The site on this N-acetyltransferase domain-containing protein from Hyellaceae is chemically mixed. Aliphatic and aromatic side chains lie among charges and amides, so a binder must cover greasy surface without stranding polar groups. The binder here is a 63-residue miniprotein. All structures and binding changes are computed, and none is confirmed by measurement.

Target sequence: MDICAIAKLDLQVISQLYVSVFSSPPWNEDWEFTWAYERLNWIYQSQGFAGYIALDSKQILGAIMGHFVPFKGKKGFEIVEFLVAANYQNQGIGKKLLTQLELNLKQDNYDYIWLLTAKDSSAESFYCQRNYQRDCKIVLLNKEL

Starting binder: QKPKYADAETAEEFERLWREFLKEEMGLSDEAVDRLYRDTTADAEEFLAFVRRYSEAGENASV

Folding the sequences together gives this model.
């Protein structure tokens, strides 16, 4: 299994994986390929983009993607998308992807990394086991327009 | 399960099978597939790297 930096053409294969993962349990979201591609291309073109794929035997197993966010003179990074193929979950692929990203950001003198994830989820537990901490002072607010 | 484009033997076969996959499995129209490729800024080296990542065709080095 290889961990590779995302190139532009990989977005097509990552988009297929995205539809497969998020249209399935537990998310059961209504995704089309073109909507996934638009989202992933938007992230890819963001300032300070960094992302990695996991490959084995010519097959994509997972991806992690995010971008640079400046805050009070510090270099921050937001993880925007992180997914592993359903039949390869809980096999350490997510850990390898996150480890590669963190190593690269550390080498580039980043100060912070953060993300949004479902509260009290297996995803939250995964991050907390890796010394991420819930920020209890921040909430997400939204409004339909 | 391994997609058909992974067994491509040439870059041309890979592109044909990948386009077919987008239409048959992902439900894209012919126009949507063409638009996707017009939005991609790949040179020959980038395209061959893509073929090598996702198929056996890269091992045979079609130039």

Mutations always refer to the binder. Each mutant is made from, and compared with, the incumbent, the best design so far.

The predicted verdict on E46L is sharply reduced binding. Binder E46, in helix 3, only grazes target L9, and the mutant has no reliable bound structure. So slight a contact does not explain the loss.

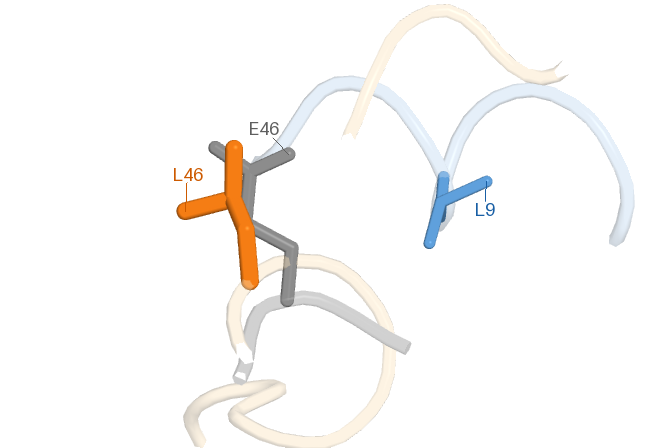
E46L beside target L9, with the old side chain gray, the new one orange and the target's residues blue. Only one of the repeated predictions is pictured each time, with dashes for its possible hydrogen bonds; only those that persist from model to model count as bonds in the text.

The W18Q variant is expected to bind far less avidly than the incumbent. In helix 1, the tryptophan hydrogen-bonds to target Q12 and lies against Q12 and V13. Glutamine can still donate a hydrogen bond but lacks the broad ring, which may be why no convincing complex forms.

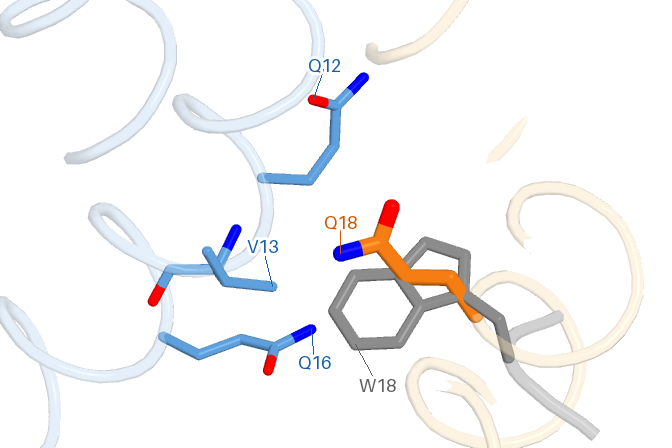
W18Q with target Q12, V13 and Q16.

For R53L, predicted binding is much lower. This helix 3 arginine forms a salt bridge with target D10, hydrogen-bonds to the backbone of A5, and rests against C4, I53 and L55. Leucine is greasy but makes neither polar interaction, a likely reason that it fails to dock reliably.

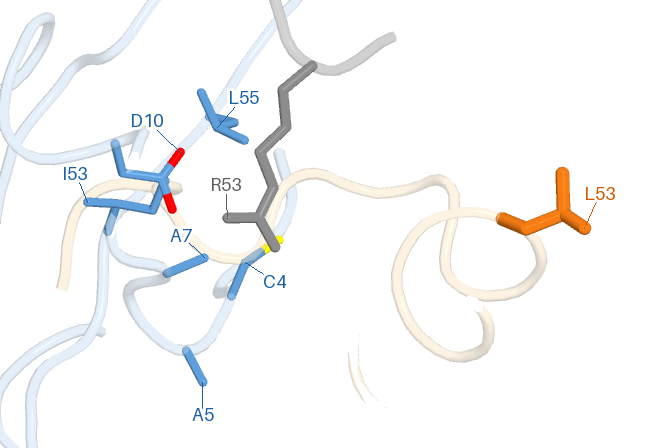
R53L with target C4, A5, D10, I53 and L55.

The computed verdict on L22N, L36I and F47L together is greatly reduced binding. Binder L22 in helix 1 and L36 in helix 2 both cover target F33, with L36 also reaching Q12 and Y37, while binder F47 skims target L9. A polar amide or a β-branched side chain could spoil this packing, but the mutations cannot be judged separately.

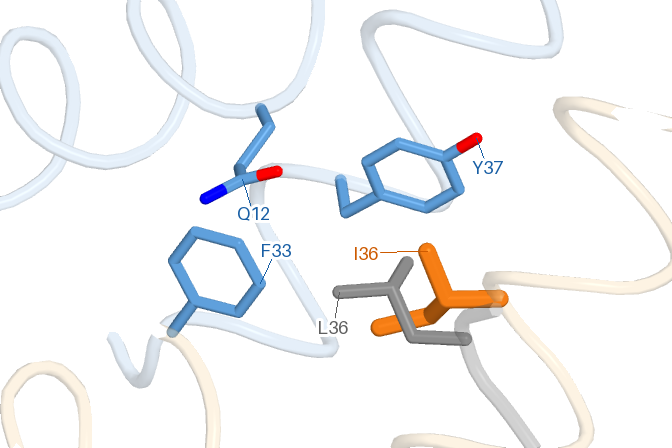
L36I with target Q12, F33 and Y37.

The E46D variant is predicted to bind about as well as the incumbent, and is not kept. Aspartate grazes target L9 as glutamate does. Elsewhere, binder D39 gains a hydrogen bond to target Y37 and binder T40 meets target K8, without evident benefit. Set against E46L, this suggests that the position prefers an acid.

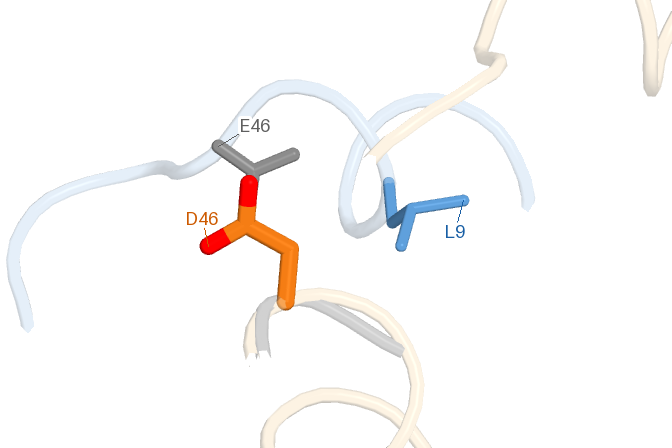
E46D beside target L9.

For Y37F with R53M, modelled binding is far lower. Binder Y37, in helix 2, has no stable contact with the target. Methionine approaches arginine's length but cannot pair with target D10. That loss could account for the uncertain docking, although Y37F may contribute.

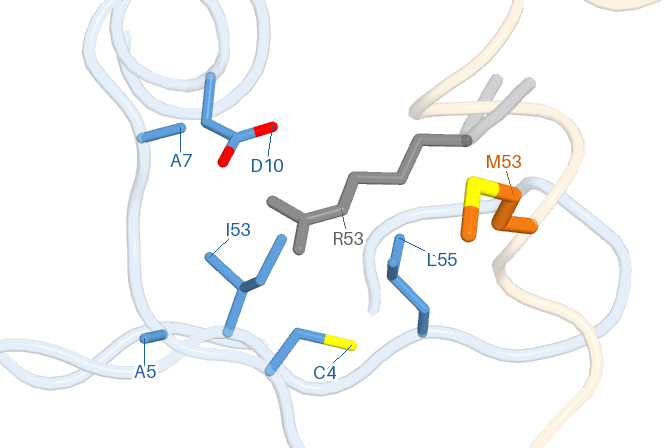
R53M with target C4, A5, D10, I53 and L55.

The predicted verdict on M26F with Y54E is severely reduced binding, with no dependable complex. Binder M26, in helix 1, lies on target Q16 and F33. Binder Y54, in helix 3, hydrogen-bonds to target D10 and covers V13 and L55. Glutamate would bring like charges together, and phenylalanine is bulkier than methionine; either may be responsible.

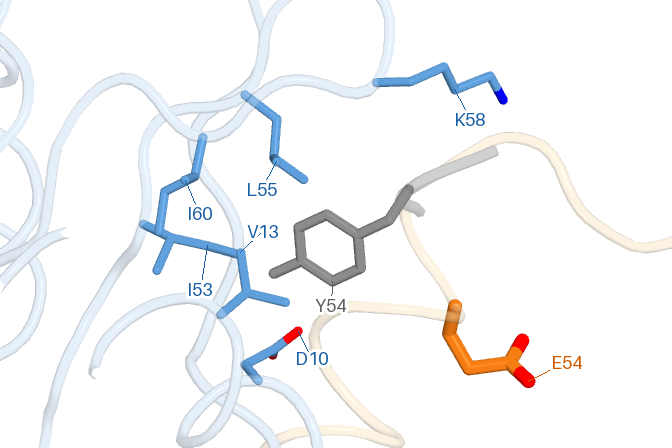
Y54E with target D10, V13 and L55.

The Y54D variant is expected to bind much less avidly than the incumbent. Here an acid at this position is enough to leave the docking unresolved. It presumably repels target D10 while giving up both the hydroxyl donor and the ring that covers target V13 and L55.

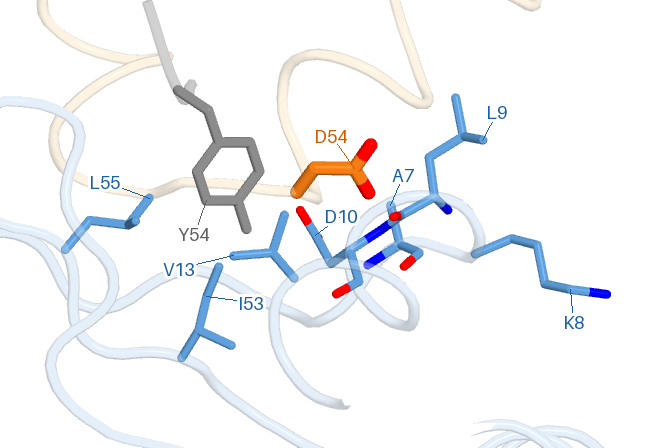
Y54D with target D10, V13 and L55.

For F21T, S55K and E59S combined, computed binding falls steeply. The helix 1 phenylalanine leaves target Q16, and the helix 4 glutamate's salt bridge with target K58 is removed. A lysine also replaces the loop serine that brushes K58. Lost packing and charge repulsion are both plausible causes of the unreliable docking.

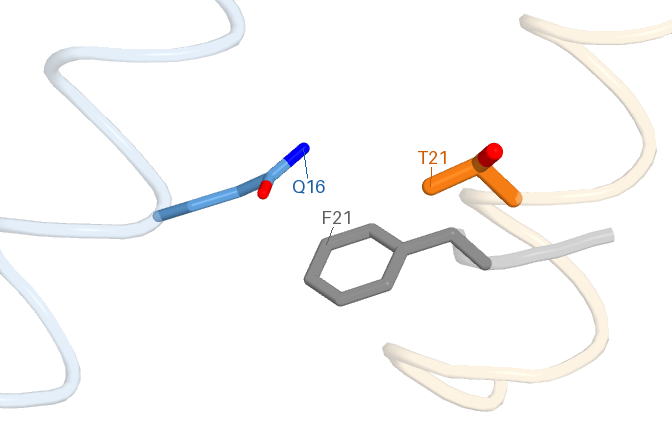
F21T beside target Q16.

The predicted verdict on T41F is improved binding, and this mutant becomes the incumbent. The loop threonine has no lasting target contact, whereas the ring lightly touches target L9 and Q12. Binder D39 gains a salt bridge and a backbone hydrogen bond with target K8, plus a hydrogen bond to target Y37, while binder R53 loses its bond to target A5. The benefit may come as much from these neighbouring adjustments as from the ring itself.

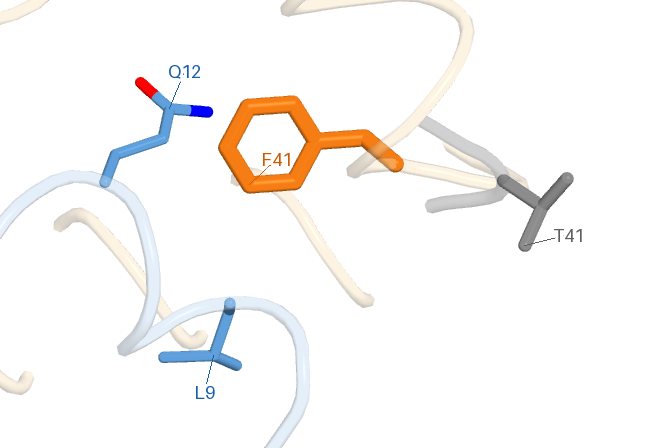
T41F with target L9 and Q12.

The variant with R35E and D39E, both in helix 2, is predicted to bind more avidly than the incumbent, and replaces it. Position 35 makes no steady contact before or after. E39 keeps the salt bridge with target K8 and the hydrogen bond to target Y37, and now packs against that ring, though the backbone bond to K8 lapses. Binder Y5 gains a hydrogen bond to target Q16, while binder W18 leaves target V13 and binder T40 loses a bond to target Q12. The longer acid may fit better, but the credit belongs to the pair.

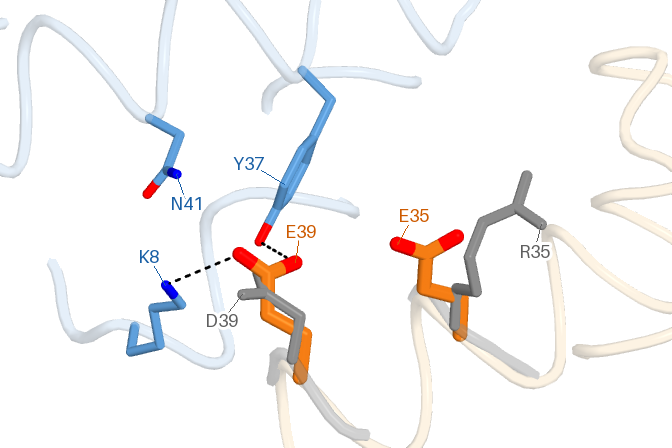
D39E and R35E with target K8, Y37 and N41.

For R52Y with S55W, predicted binding is much lower. The tryptophan settles against target K58, but position 52 loses its backbone hydrogen bond to that lysine and the binder shifts. Binder F14, W18 and F21 find new packing on target K58, V13 and Q12, respectively. However, W18 loses its hold on Q12, and binder Y5 its bond to target Q16. The added bulk appears to displace more useful contacts than it creates.

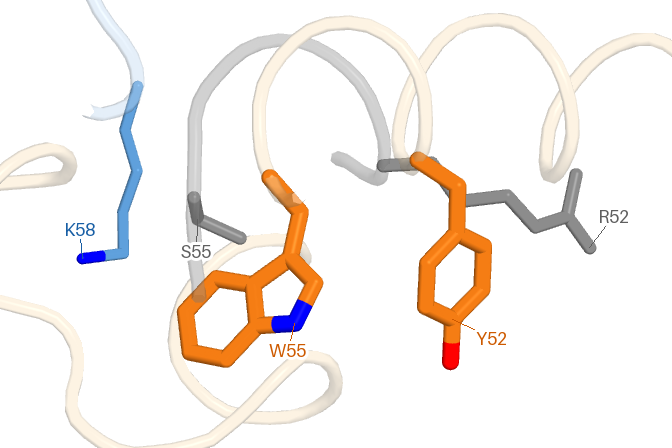
S55W and R52Y beside target K58.

The computed verdict on E39F, E46I and R53Q together is drastically reduced binding, with no credible complex. The salt bridges to target K8 and D10 are both forfeited, and position 46 again turns hydrophobic beside target L9. Any of these could contribute.

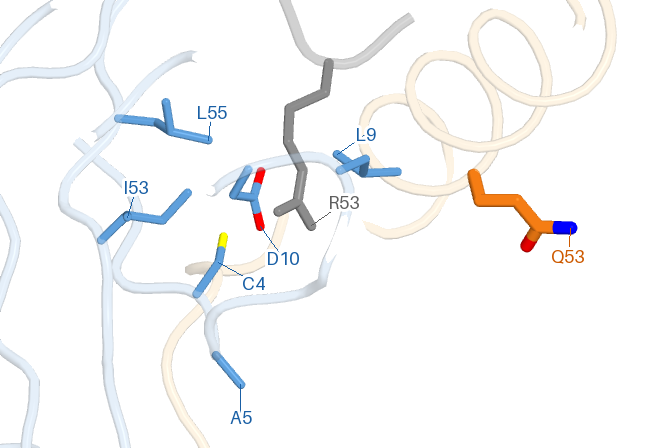
R53Q with target L9, D10 and L55.

The M26A variant is expected to bind about as well as the incumbent, and is not adopted. Methionine reaches target Q16, V19 and F33, whereas alanine touches only F33. The additional reach apparently adds little.

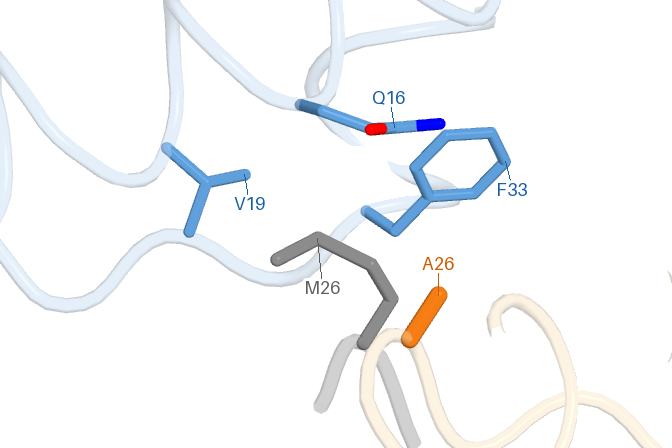
M26A with target Q16, V19 and F33.

For R53W with Y54W, modelled binding is far lower, and the binder has no clear placement. The pair removes the cation and the hydroxyl that engage target D10. Two indoles offer ample surface for target V13 and L55, but probably fit poorly and cannot offset the charge.

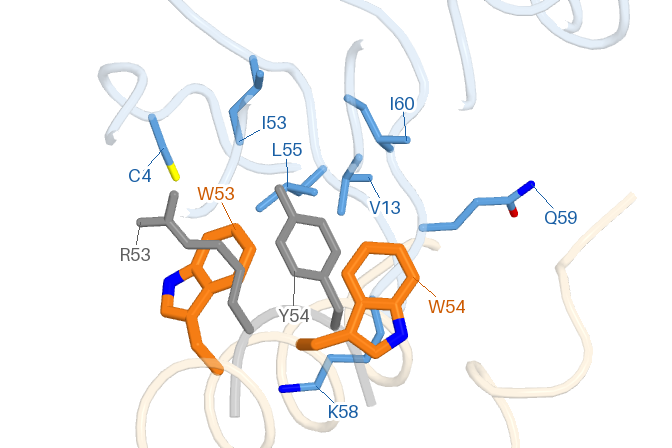
R53W and Y54W with target V13, I53, L55 and K58.

The predicted verdict on L28S is strongly reduced binding. This leucine, in the loop after helix 1, lies against target F33. Serine is small and polar, and the absence of a convincing complex suggests that the ring needs hydrophobic cover from this side.

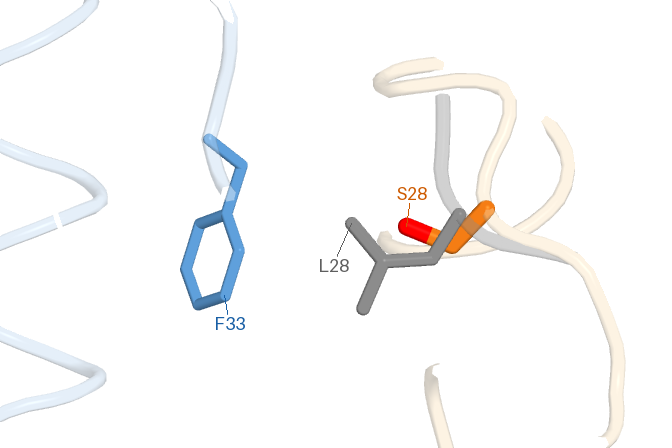
L28S beside target F33.

The Y5N variant is predicted to bind far less avidly than the incumbent. The tyrosine reaches from the N-terminal loop to hydrogen-bond with target Q16. Asparagine may be too short to do the same, and the mutant does not dock reliably.

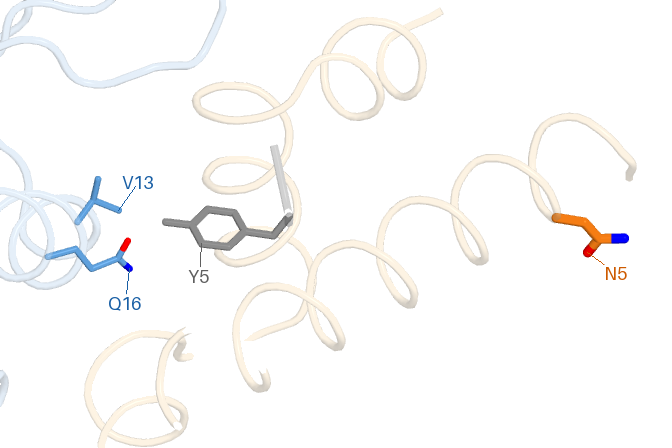
Y5N with target V13 and Q16.

For F50I with R52Y, both in helix 3, computed binding is much lower, with the docking unresolved. Binder F50 covers target Q12 and V13, which the smaller, branched isoleucine may do poorly. R52Y is also present in an earlier mutant with a large predicted loss, so F50I cannot be singled out.

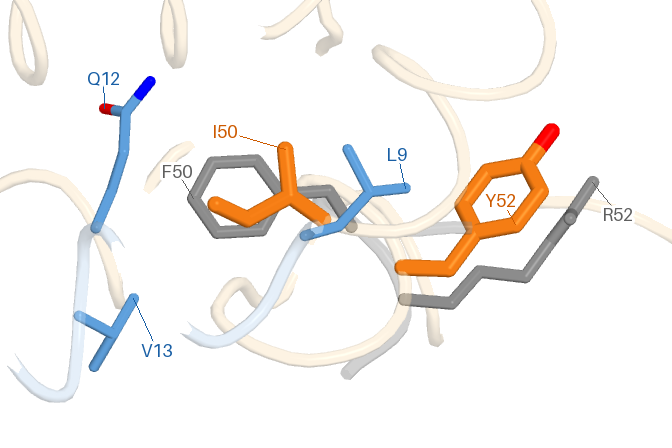
F50I and R52Y with target L9, Q12 and V13.

The predicted verdict on A11V, Y37K and E56K together is improved binding, and all are kept. Binder positions 11 and 37, in helices 1 and 2, remain without steady target contacts, and position 56 in helix 4 still only brushes target K58. Elsewhere, binder T40 gains a hydrogen bond to target Y37, and binder F41 now packs against target L9. The effect seems indirect and cannot be assigned to one mutation.

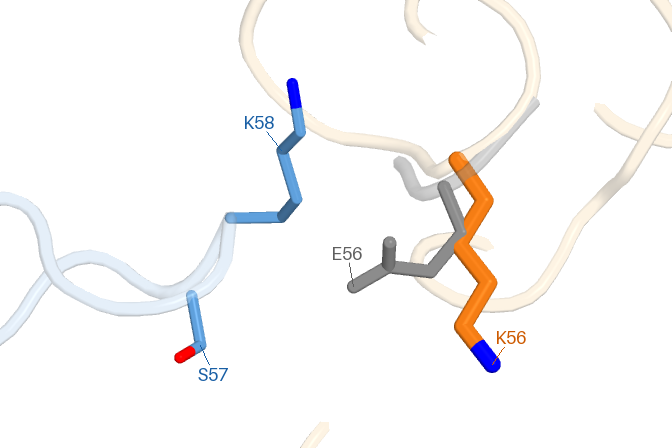
E56K with target S57 and K58.

The best design overall carries A11V, R35E, Y37K, D39E, T41F and E56K. It is predicted to bind far better than the starting binder, and its interface is modelled with confidence.

Final binder: QKPKYADAETVEEFERLWREFLKEEMGLSDEAVDELKRETFADAEEFLAFVRRYSKAGENASV

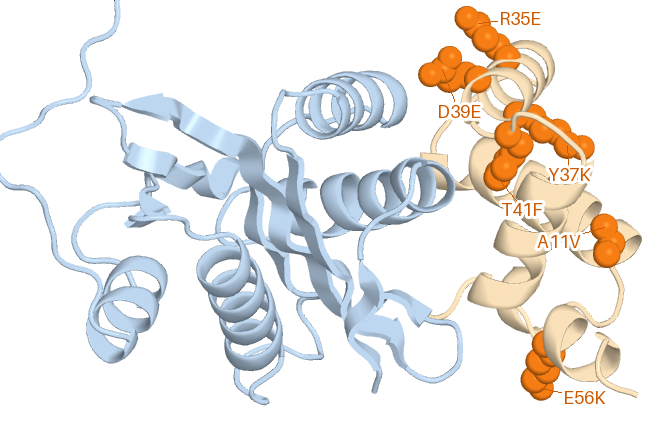
The final complex, with the target pale blue, the binder pale orange and the side chains that differ from the start shown as orange spheres.

The predictions favor a binder that pairs the target's charges while covering the surface beside them. Target D10 is best served by arginine at binder position 53 and tyrosine at 54, both of which also cover target L55. Target K8 is matched by an acid at 39. Single mutations support tryptophan at 18 for target Q12, tyrosine at 5 for target Q16, leucine at 28 for target F33 and phenylalanine at 41 for target L9. Binder F21, L22, L36 and F50 complete the packing, although they are tested only in combinations. Position 26 tolerates alanine, and position 46 accepts either acid.

The predictions disfavor removing the charge at 53, placing an acid at 54, putting leucine at 46, shrinking residues 5, 18 or 28 to small polar side chains, and adding bulky aromatics at 52 and 55 together beside target K58.